Engineer: The target is coactosin-like protein from Pterygota, the winged insects. Its site spans a helix, a strand and neighbouring loops, and the binder is a nanobody, numbered sequentially rather than by an antibody scheme.

Target sequence: MSVETVEGTEYDQIVLNGPKKVAMATSLDADAIREAYADVRSDTSETQWAVFKFDGQRIVCFAKGDEFDKFKEHFGENERAFGYIRVQTGDEMSKRQKFLFVTWVGPSVSVIQRAKMSTDKSMIKDIIKNFAVELQLEALSECDLSYFKEALNKAGGANYGTGVRDL

Starting nanobody: EVQLVESGGGLVKPGGSLRLSCAASGFIFSIARMAWFRQAPGKEREFVSKISFLGRTYYADSVKGRFTISRDNAKNSLYLQMNSLRAEDTAVYYCARVAINSDIEDAIWGQGTLVTVSS

In silico complex, binder last:
């Protein structure tokens, strides 16, 4: 017997016998997350954002929409969530579409679950790869469109390595 | 497991009405794009109507003004109200969950419900 003969069986037992000491395995509804990611990125789609939440230990696409106020309504005090959102930046003559990845950890989330967000977000970021800025939010006051635009402008304000702007 | 179960098909005279229903389970219905397709004997499956998760509706020209698609997210249900039915509406009608860019190849299908419009 190997020291780590803990394929599915031992993994399942560890999850059952000591959930606090051995994190319950996080999984993804990967196809739905990929579909939502492509949906938000599509220039022809009505979808401007997607929200991902935990259904047990599984990250799922919980909501999609086009209104910012509806986006922020998904960030509950006792919840962990992720967001992927398209934001238009620039002026009327030079509009640009930028994407943010949002991590939400509600103020009433336990210390253990708060600590898991770093590992859990790396899993979903294997699917949601393309964004200009990642924001980690812990208060609804931070979920603000002006703040998002400011973060995007700072990240994209330098045309890094090209010098080409507004050509 | 994703399931789509159609009902409400049957035999109806020309000019009549039917309402099709589709019960959905195994996925989050409220964020899904839903559609009706139909397939007449010897023909390819064709688009009938689509409804987005925001409630925006789209219709094939052949049914526009006669058919109405709707959804009830609380009941995880999709509907097709079919009025002024014609013989050429005879087909097996399929409920589908569709992606934004693909209507047939990436869709998840129900088993279908037969609608016969008989003179």
């Amino acid at each position: 017997m190997s020291v780590e003969t803990v394929e599915g069986t031992e993994y399942d037992q560890i999850v059952l016998n000591g959930p606090k000491k051995v994190a319950m395995a996080t999984s993804l509804d990967a196809d739905a997350i990929r579909e939502a990611y492509a949906d938000v990125r599509s220039d022809t789609s009505e979808t401007q954002w997607a929200v991902f939440k935990f259904d047990g230990q599984r990250i799922v696409c919980f909501a999609k929409g086009d209104e910012f106020d509806k986006f922020k309504e998904h960030f509950g005090e006792n919840e962990r969530a992720f967001g992927y959102i398209r934001v238009q930046t620039g002026d009327e003559m030079s509009k640009r579409q930028k994407f943010l990845f949002v991590t939400w950890v509600g103020p009433s989330v336990s210390v253990i679950q708060r600590a898991k967000m770093s590992t859990d977000k790396s899993m979903i970021k294997d699917i949601i790869k393309n964004f200009a800025v990642e924001l980690q939010l812990e208060a609804l006051s931070e979920c603000d469109l002006s703040y998002f635009k400011e973060a995007l402008n700072k990240a994209g304000g330098a045309n890094y390595g090209t010098g080409v702007r507004d050509l | 497991e994703v399931q789509l179960v159609e009902s409400g098909g049957g035999l109806v005279k020309p000019g009549g009405s039917l309402r099709l229903s589709c019960a959905a389970s195994g996925f989050i219905f409220s964020i899904a794009r839903m559609a009706w397709f139909r397939q007449a004997p010897g023909k390819e499956r064709e688009f009938v109507s689509k409804i987005s998760f925001l409630g925006r509706t789209y219709y094939a020209d052949s049914v526009k003004g006669r058919f109405t698609i709707s959804r009830d997210n609380a009941k995880n249900s999709l509907y097709l109200q079919m009025n002024s039915l014609r013989a050429e509406d005879t087909a097996v009608y399929y409920c589908a969950r569709v992606a934004i860019n693909s209507d047939i190849e990436d869709a998840i299908w129900g088993q279908g419900t037969l609608v016969t419009v008989s003179s």

Analyst: All the structures and binding effects we discuss are computed, not measured. Each design is compared with the parent sequence, meaning the best one so far.

Engineer: In the binder's CDR1, I31 rests against target C61, A63 and K64, with a backbone hydrogen bond to K64. Binder R33 forms a salt bridge with target D39 and a hydrogen bond with S45, close to the positive K64. How would binding shift with I31V and R33Q?

Analyst: It is predicted to weaken, and no reliable bound arrangement emerges. Glutamine cannot keep the salt bridge, though either substitution could be responsible.

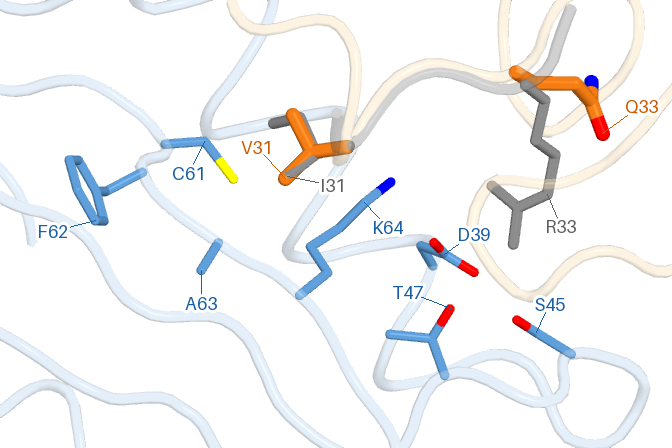
I31V and R33Q near target D39, S45 and K64, with old side chains gray, new ones orange and target residues blue. Only one of the repeated predictions is pictured each time, with dashes for its possible hydrogen bonds; the text counts only contacts that most of the models share.

Engineer: Is I31V alone, at that same strand contact, a weaker or stronger partner?

Analyst: Weaker, the prediction suggests. Its contacts are uncertain, but valine is one carbon smaller and may cover the strand less well in this parent.

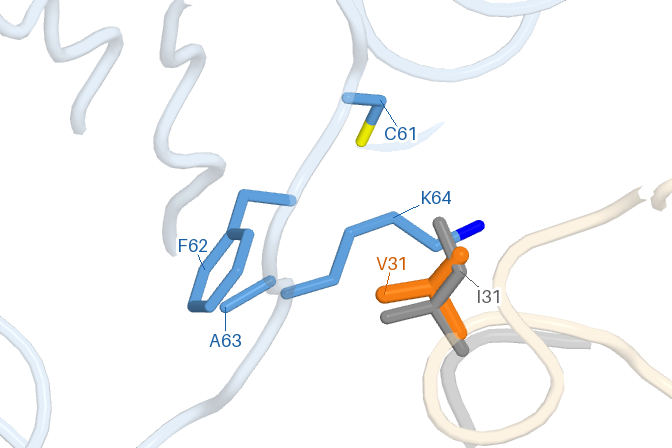
I31V beside target C61, A63 and K64.

Engineer: If I31W replaced that isoleucine instead, would you call the result a stronger or weaker binder?

Analyst: Much weaker, as modelled. The indole may be too bulky to let the binder's backbone reach target K64.

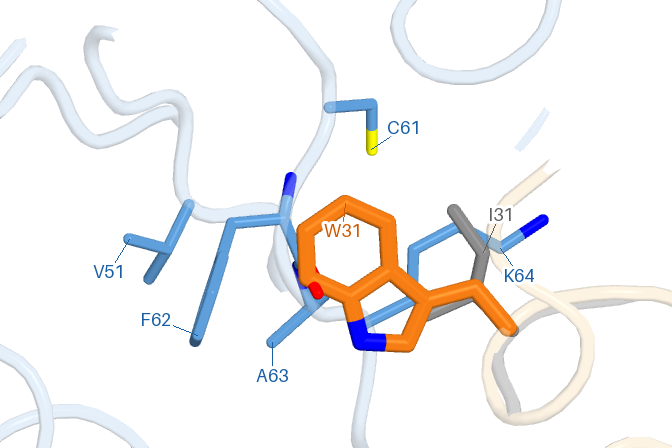
I31W overlaid on the parent's pose, near target V51, C61 and K64.

Engineer: In CDR2, binder S52 hydrogen-bonds to target E46. Would the S52Y variant lose grip?

Analyst: Yes, its grip is expected to loosen. Tyrosine keeps a hydroxyl, but probably holds it too far out for the same bond.

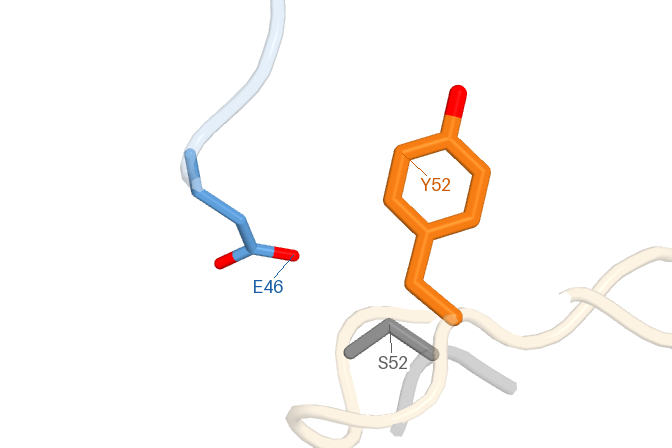
S52Y beside target E46.

Engineer: Binder F53 lies against target E46, T47 and K64, while I31 covers the strand. In which direction do I31Y and F53Y push binding?

Analyst: Sharply downward in the prediction. A ring at binder position 31 may again crowd the strand, but the effect of F53Y cannot be separated.

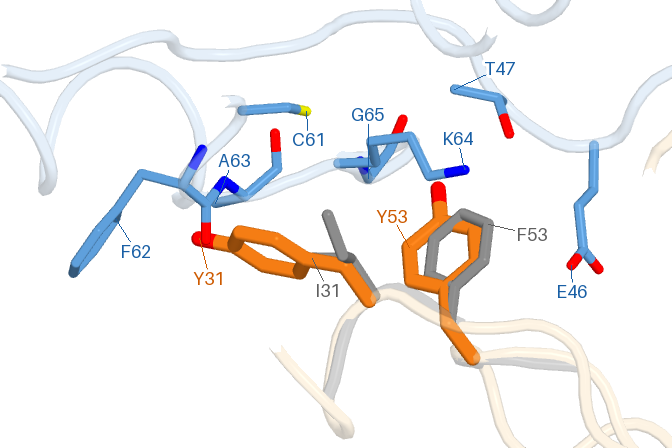
I31Y and F53Y overlaid on the parent's pose, near target E46, T47 and K64.

Engineer: State how I31L and R33F, at the contacts with the target's strand and D39, alter the interaction.

Analyst: The computed interaction is greatly diminished. Phenylalanine offers neither charge nor side-chain hydrogen bonds, and leucine branches differently from isoleucine, so both may contribute.

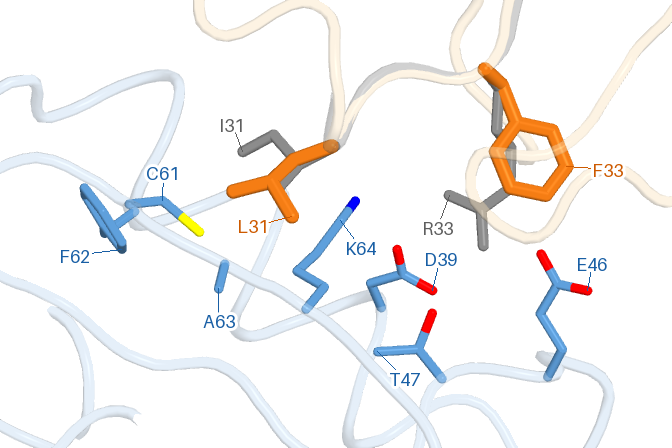
I31L and R33F overlaid on the parent's pose, near target D39, C61 and K64.

Engineer: How would binding shift if the binder took on S52R, replacing the serine bonded to target E46?

Analyst: It is predicted to weaken greatly. Arginine beside glutamate sounds attractive, but taken with tyrosine, this suggests there is room only for a small side chain.

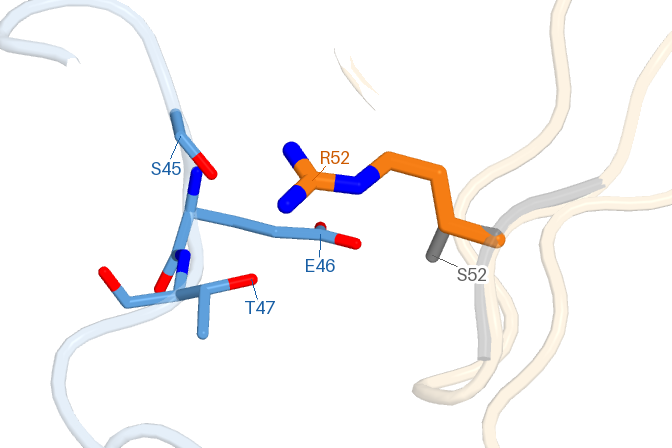
S52R overlaid on the parent's pose, near target S45, E46 and T47.

Engineer: I31W with R33Y replaces the strand-facing isoleucine and the arginine paired with target D39. Is that a weaker or stronger partner?

Analyst: Far weaker, it appears from the modelling. I31W does comparable harm alone, so its bulk could be explanation enough.

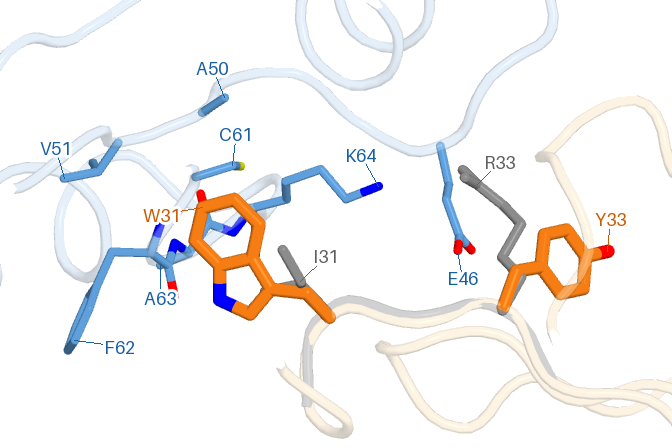
I31W and R33Y overlaid on the parent's pose, near target E46, C61 and K64.

Engineer: Binder L54, in CDR2, leans on target E46 and D66. If L54R joined I31F and R33N at those two CDR1 contacts, would you call the result stronger or weaker?

Analyst: Much weaker, by prediction. Crowding, a lost salt bridge and lost leucine packing are all plausible, with no dependable structure to distinguish them.

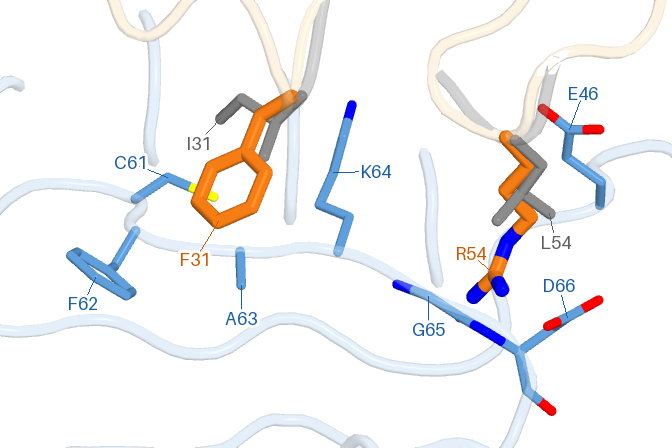
L54R and I31F overlaid on the parent's pose, near target E46, K64 and D66.

Engineer: Would R33Y alone, replacing the arginine that engages target D39 and S45, cost the binder grip?

Analyst: Yes, its modelled grip loosens. That suggests arginine's charge and reach suit this acidic patch despite target K64 nearby. The starting nanobody remains the parent sequence.

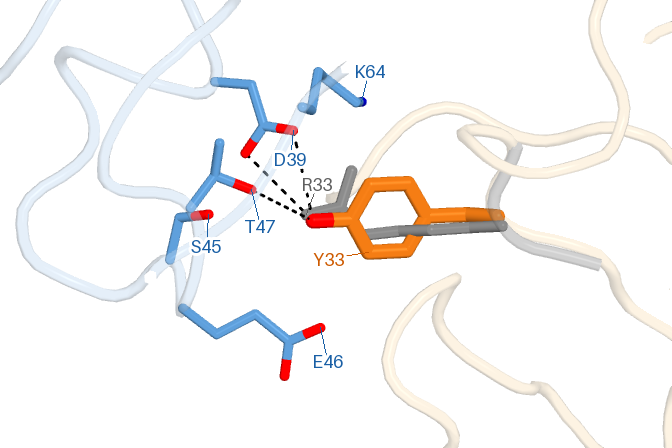
R33Y near target D39, S45 and K64.

Engineer: Binder A32 has no steady contact, A99 in CDR3 only grazes target E35, and I31 sits on the strand. In which direction do I31V, A32Y and A99N push binding?

Analyst: Upward, as computed, and all three enter the parent sequence. Binder V31 keeps the strand contacts, Y32 brushes target A32 and E35, and N99 settles against E35. Binder I28 also gains contact with target V60, and binder I100 a backbone hydrogen bond to E35. Since I31V alone is unfavorable, the benefit probably comes from one or both helix-facing substitutions.

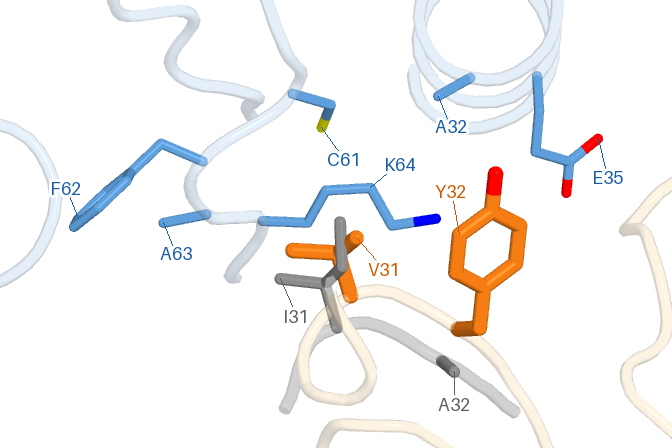
I31V and A32Y near target A32, E35, C61 and K64.

Engineer: Binder L54 touches target E46 and D66, and N99 now meets E35. State how L54I and N99G alter the interaction.

Analyst: The predicted interaction is greatly diminished. Binder I54 keeps target E46 but loses D66, and G99 hardly reaches E35. Packing also disappears between binder R56 and target E46, and between binder I100 and target S45. Thinner contact in both loops is the likely cause.

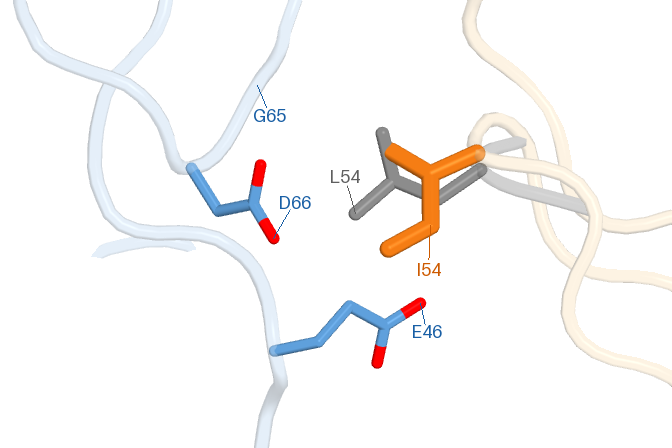
L54I near target E46, G65 and D66.

Engineer: How would binding shift with L54N and N99K at those same contacts, plus N101M, where the binder's asparagine just skims target A38?

Analyst: It is expected to weaken greatly. No clear binding geometry emerges, so contacts cannot explain which substitution matters.

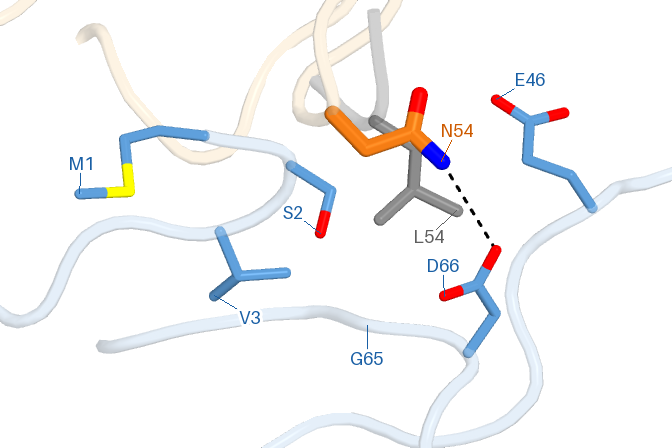
L54N with target M1, S2, V3, E46 and D66.

Engineer: Binder F53 now rests on target T47 and K64. Binder I100 touches target E35, A38, D39 and S45, with its backbone bond to E35. Is the F53D and I100V variant a weaker or stronger partner?

Analyst: Stronger, the prediction indicates, and both carry forward. Binder D53 forms a salt bridge with target K64, though near the negative D39. Binder V100 keeps the helix contacts but loses S45. Binder Y32 now presses on target A32 and hydrogen-bonds to its backbone, binder L54 reaches target G65, and binder V31 stops packing against K64. The salt bridge may help, but neither substitution is isolated.

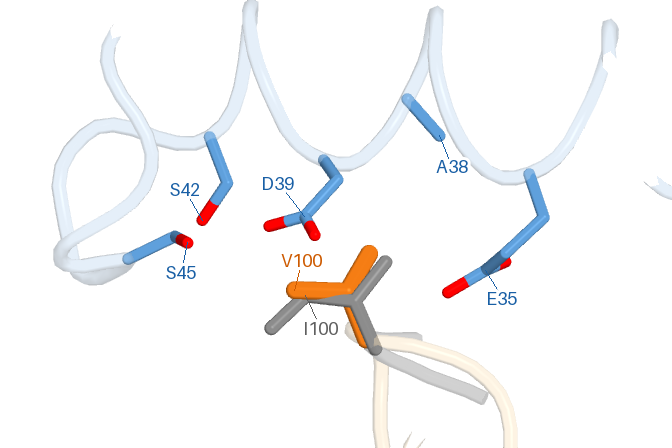
I100V near target E35, A38, D39 and S45.

Engineer: Binder I28, in CDR1, touches target V60, and N99 touches E35. With I28M and N99Y, would you call the result stronger or weaker?

Analyst: Far weaker, as modelled. Tyrosine may crowd the helix or methionine may fit the strand poorly, but the placement is too uncertain to tell.

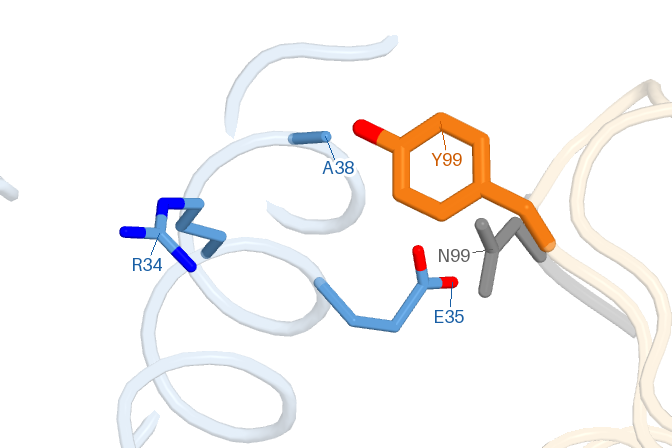
N99Y overlaid on the parent's pose, near target R34, E35 and A38.

Engineer: Binder D53 pairs with target K64 while sitting near D39. Would D53H lose grip?

Analyst: No, its predicted grip tightens, and it joins the parent sequence. Binder H53 hydrogen-bonds to target T47 and lies against K64, although binder Y32 loses its bond to the target backbone. Histidine plausibly combines ring packing, like phenylalanine, with a polar contact, while avoiding aspartate's repulsion from D39.

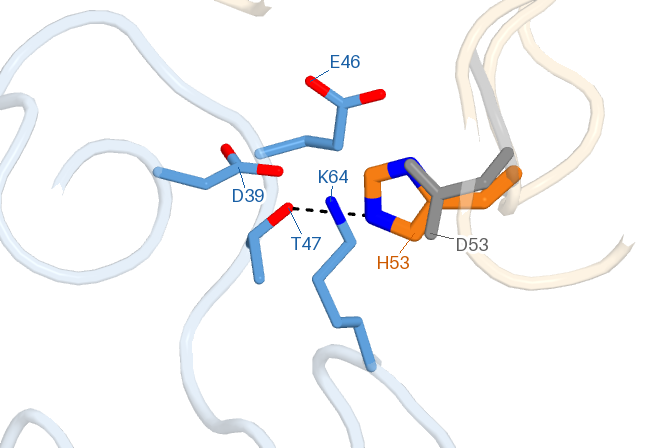
D53H among target D39, E46, T47 and K64.

Engineer: Binder H53 holds target T47 and K64, L54 covers target E46, G65 and D66, and V100 sits on the helix. In which direction do H53Y, L54K and V100Y push binding?

Analyst: Steeply downward in the prediction, with no trustworthy pose. The larger side chains may overfill the interface, but their separate effects are unknown.

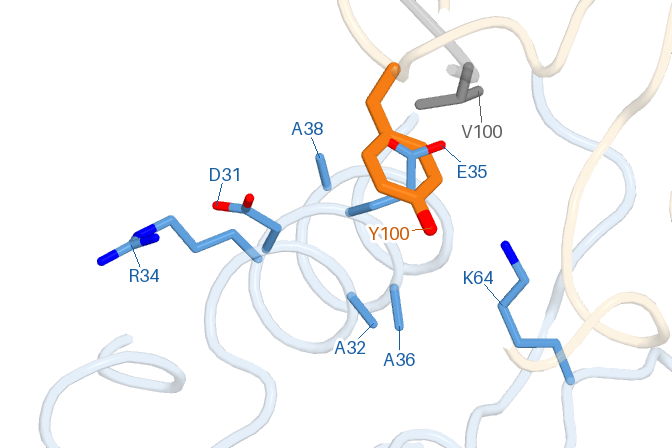
V100Y overlaid on the parent's pose, near target R34, E35 and A38.

Engineer: Which design comes out best overall?

Analyst: The one carrying I31V, A32Y, F53H, A99N and I100V. It is predicted to bind far better than the start, with a confidently modelled interface.

Its sequence is: EVQLVESGGGLVKPGGSLRLSCAASGFIFSVYRMAWFRQAPGKEREFVSKISHLGRTYYADSVKGRFTISRDNAKNSLYLQMNSLRAEDTAVYYCARVNVNSDIEDAIWGQGTLVTVSS

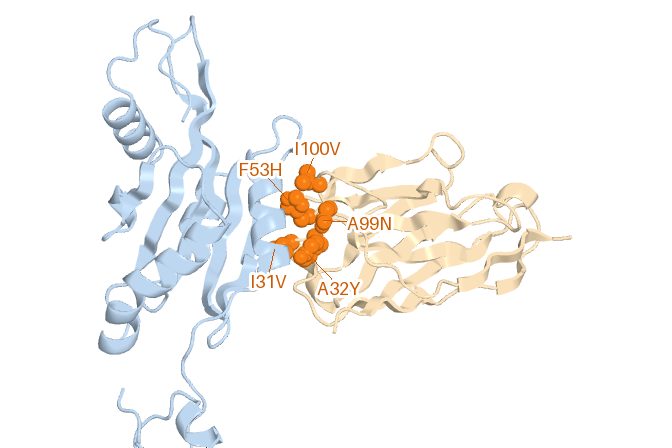
The final complex, with the target pale blue, the binder pale orange and side chains that differ from the start as orange spheres.

Engineer: What does this target want from a binder?

Analyst: The predictions favor compact aliphatic side chains on the target's strand, with binder I28 against V60 and V31 against C61, A63 and K64. For the acidic patch, they favor binder R33 pairing with target D39 and E46, and a small S52 hydrogen-bonding to E46. Binder L54 packs alongside, and R56, never varied, pairs with target D66. At binder position 53, histidine is preferred to aspartate. On the helix, the favored combination is binder Y32, N99 and V100, though their individual contributions are unresolved.

They disfavor tryptophan at binder position 31, large residues at 52, and trading R33 for tyrosine. Other aromatics at 31, replacements for L54, and tyrosine at 53, 99 or 100 also fare poorly, though they appear only alongside other substitutions.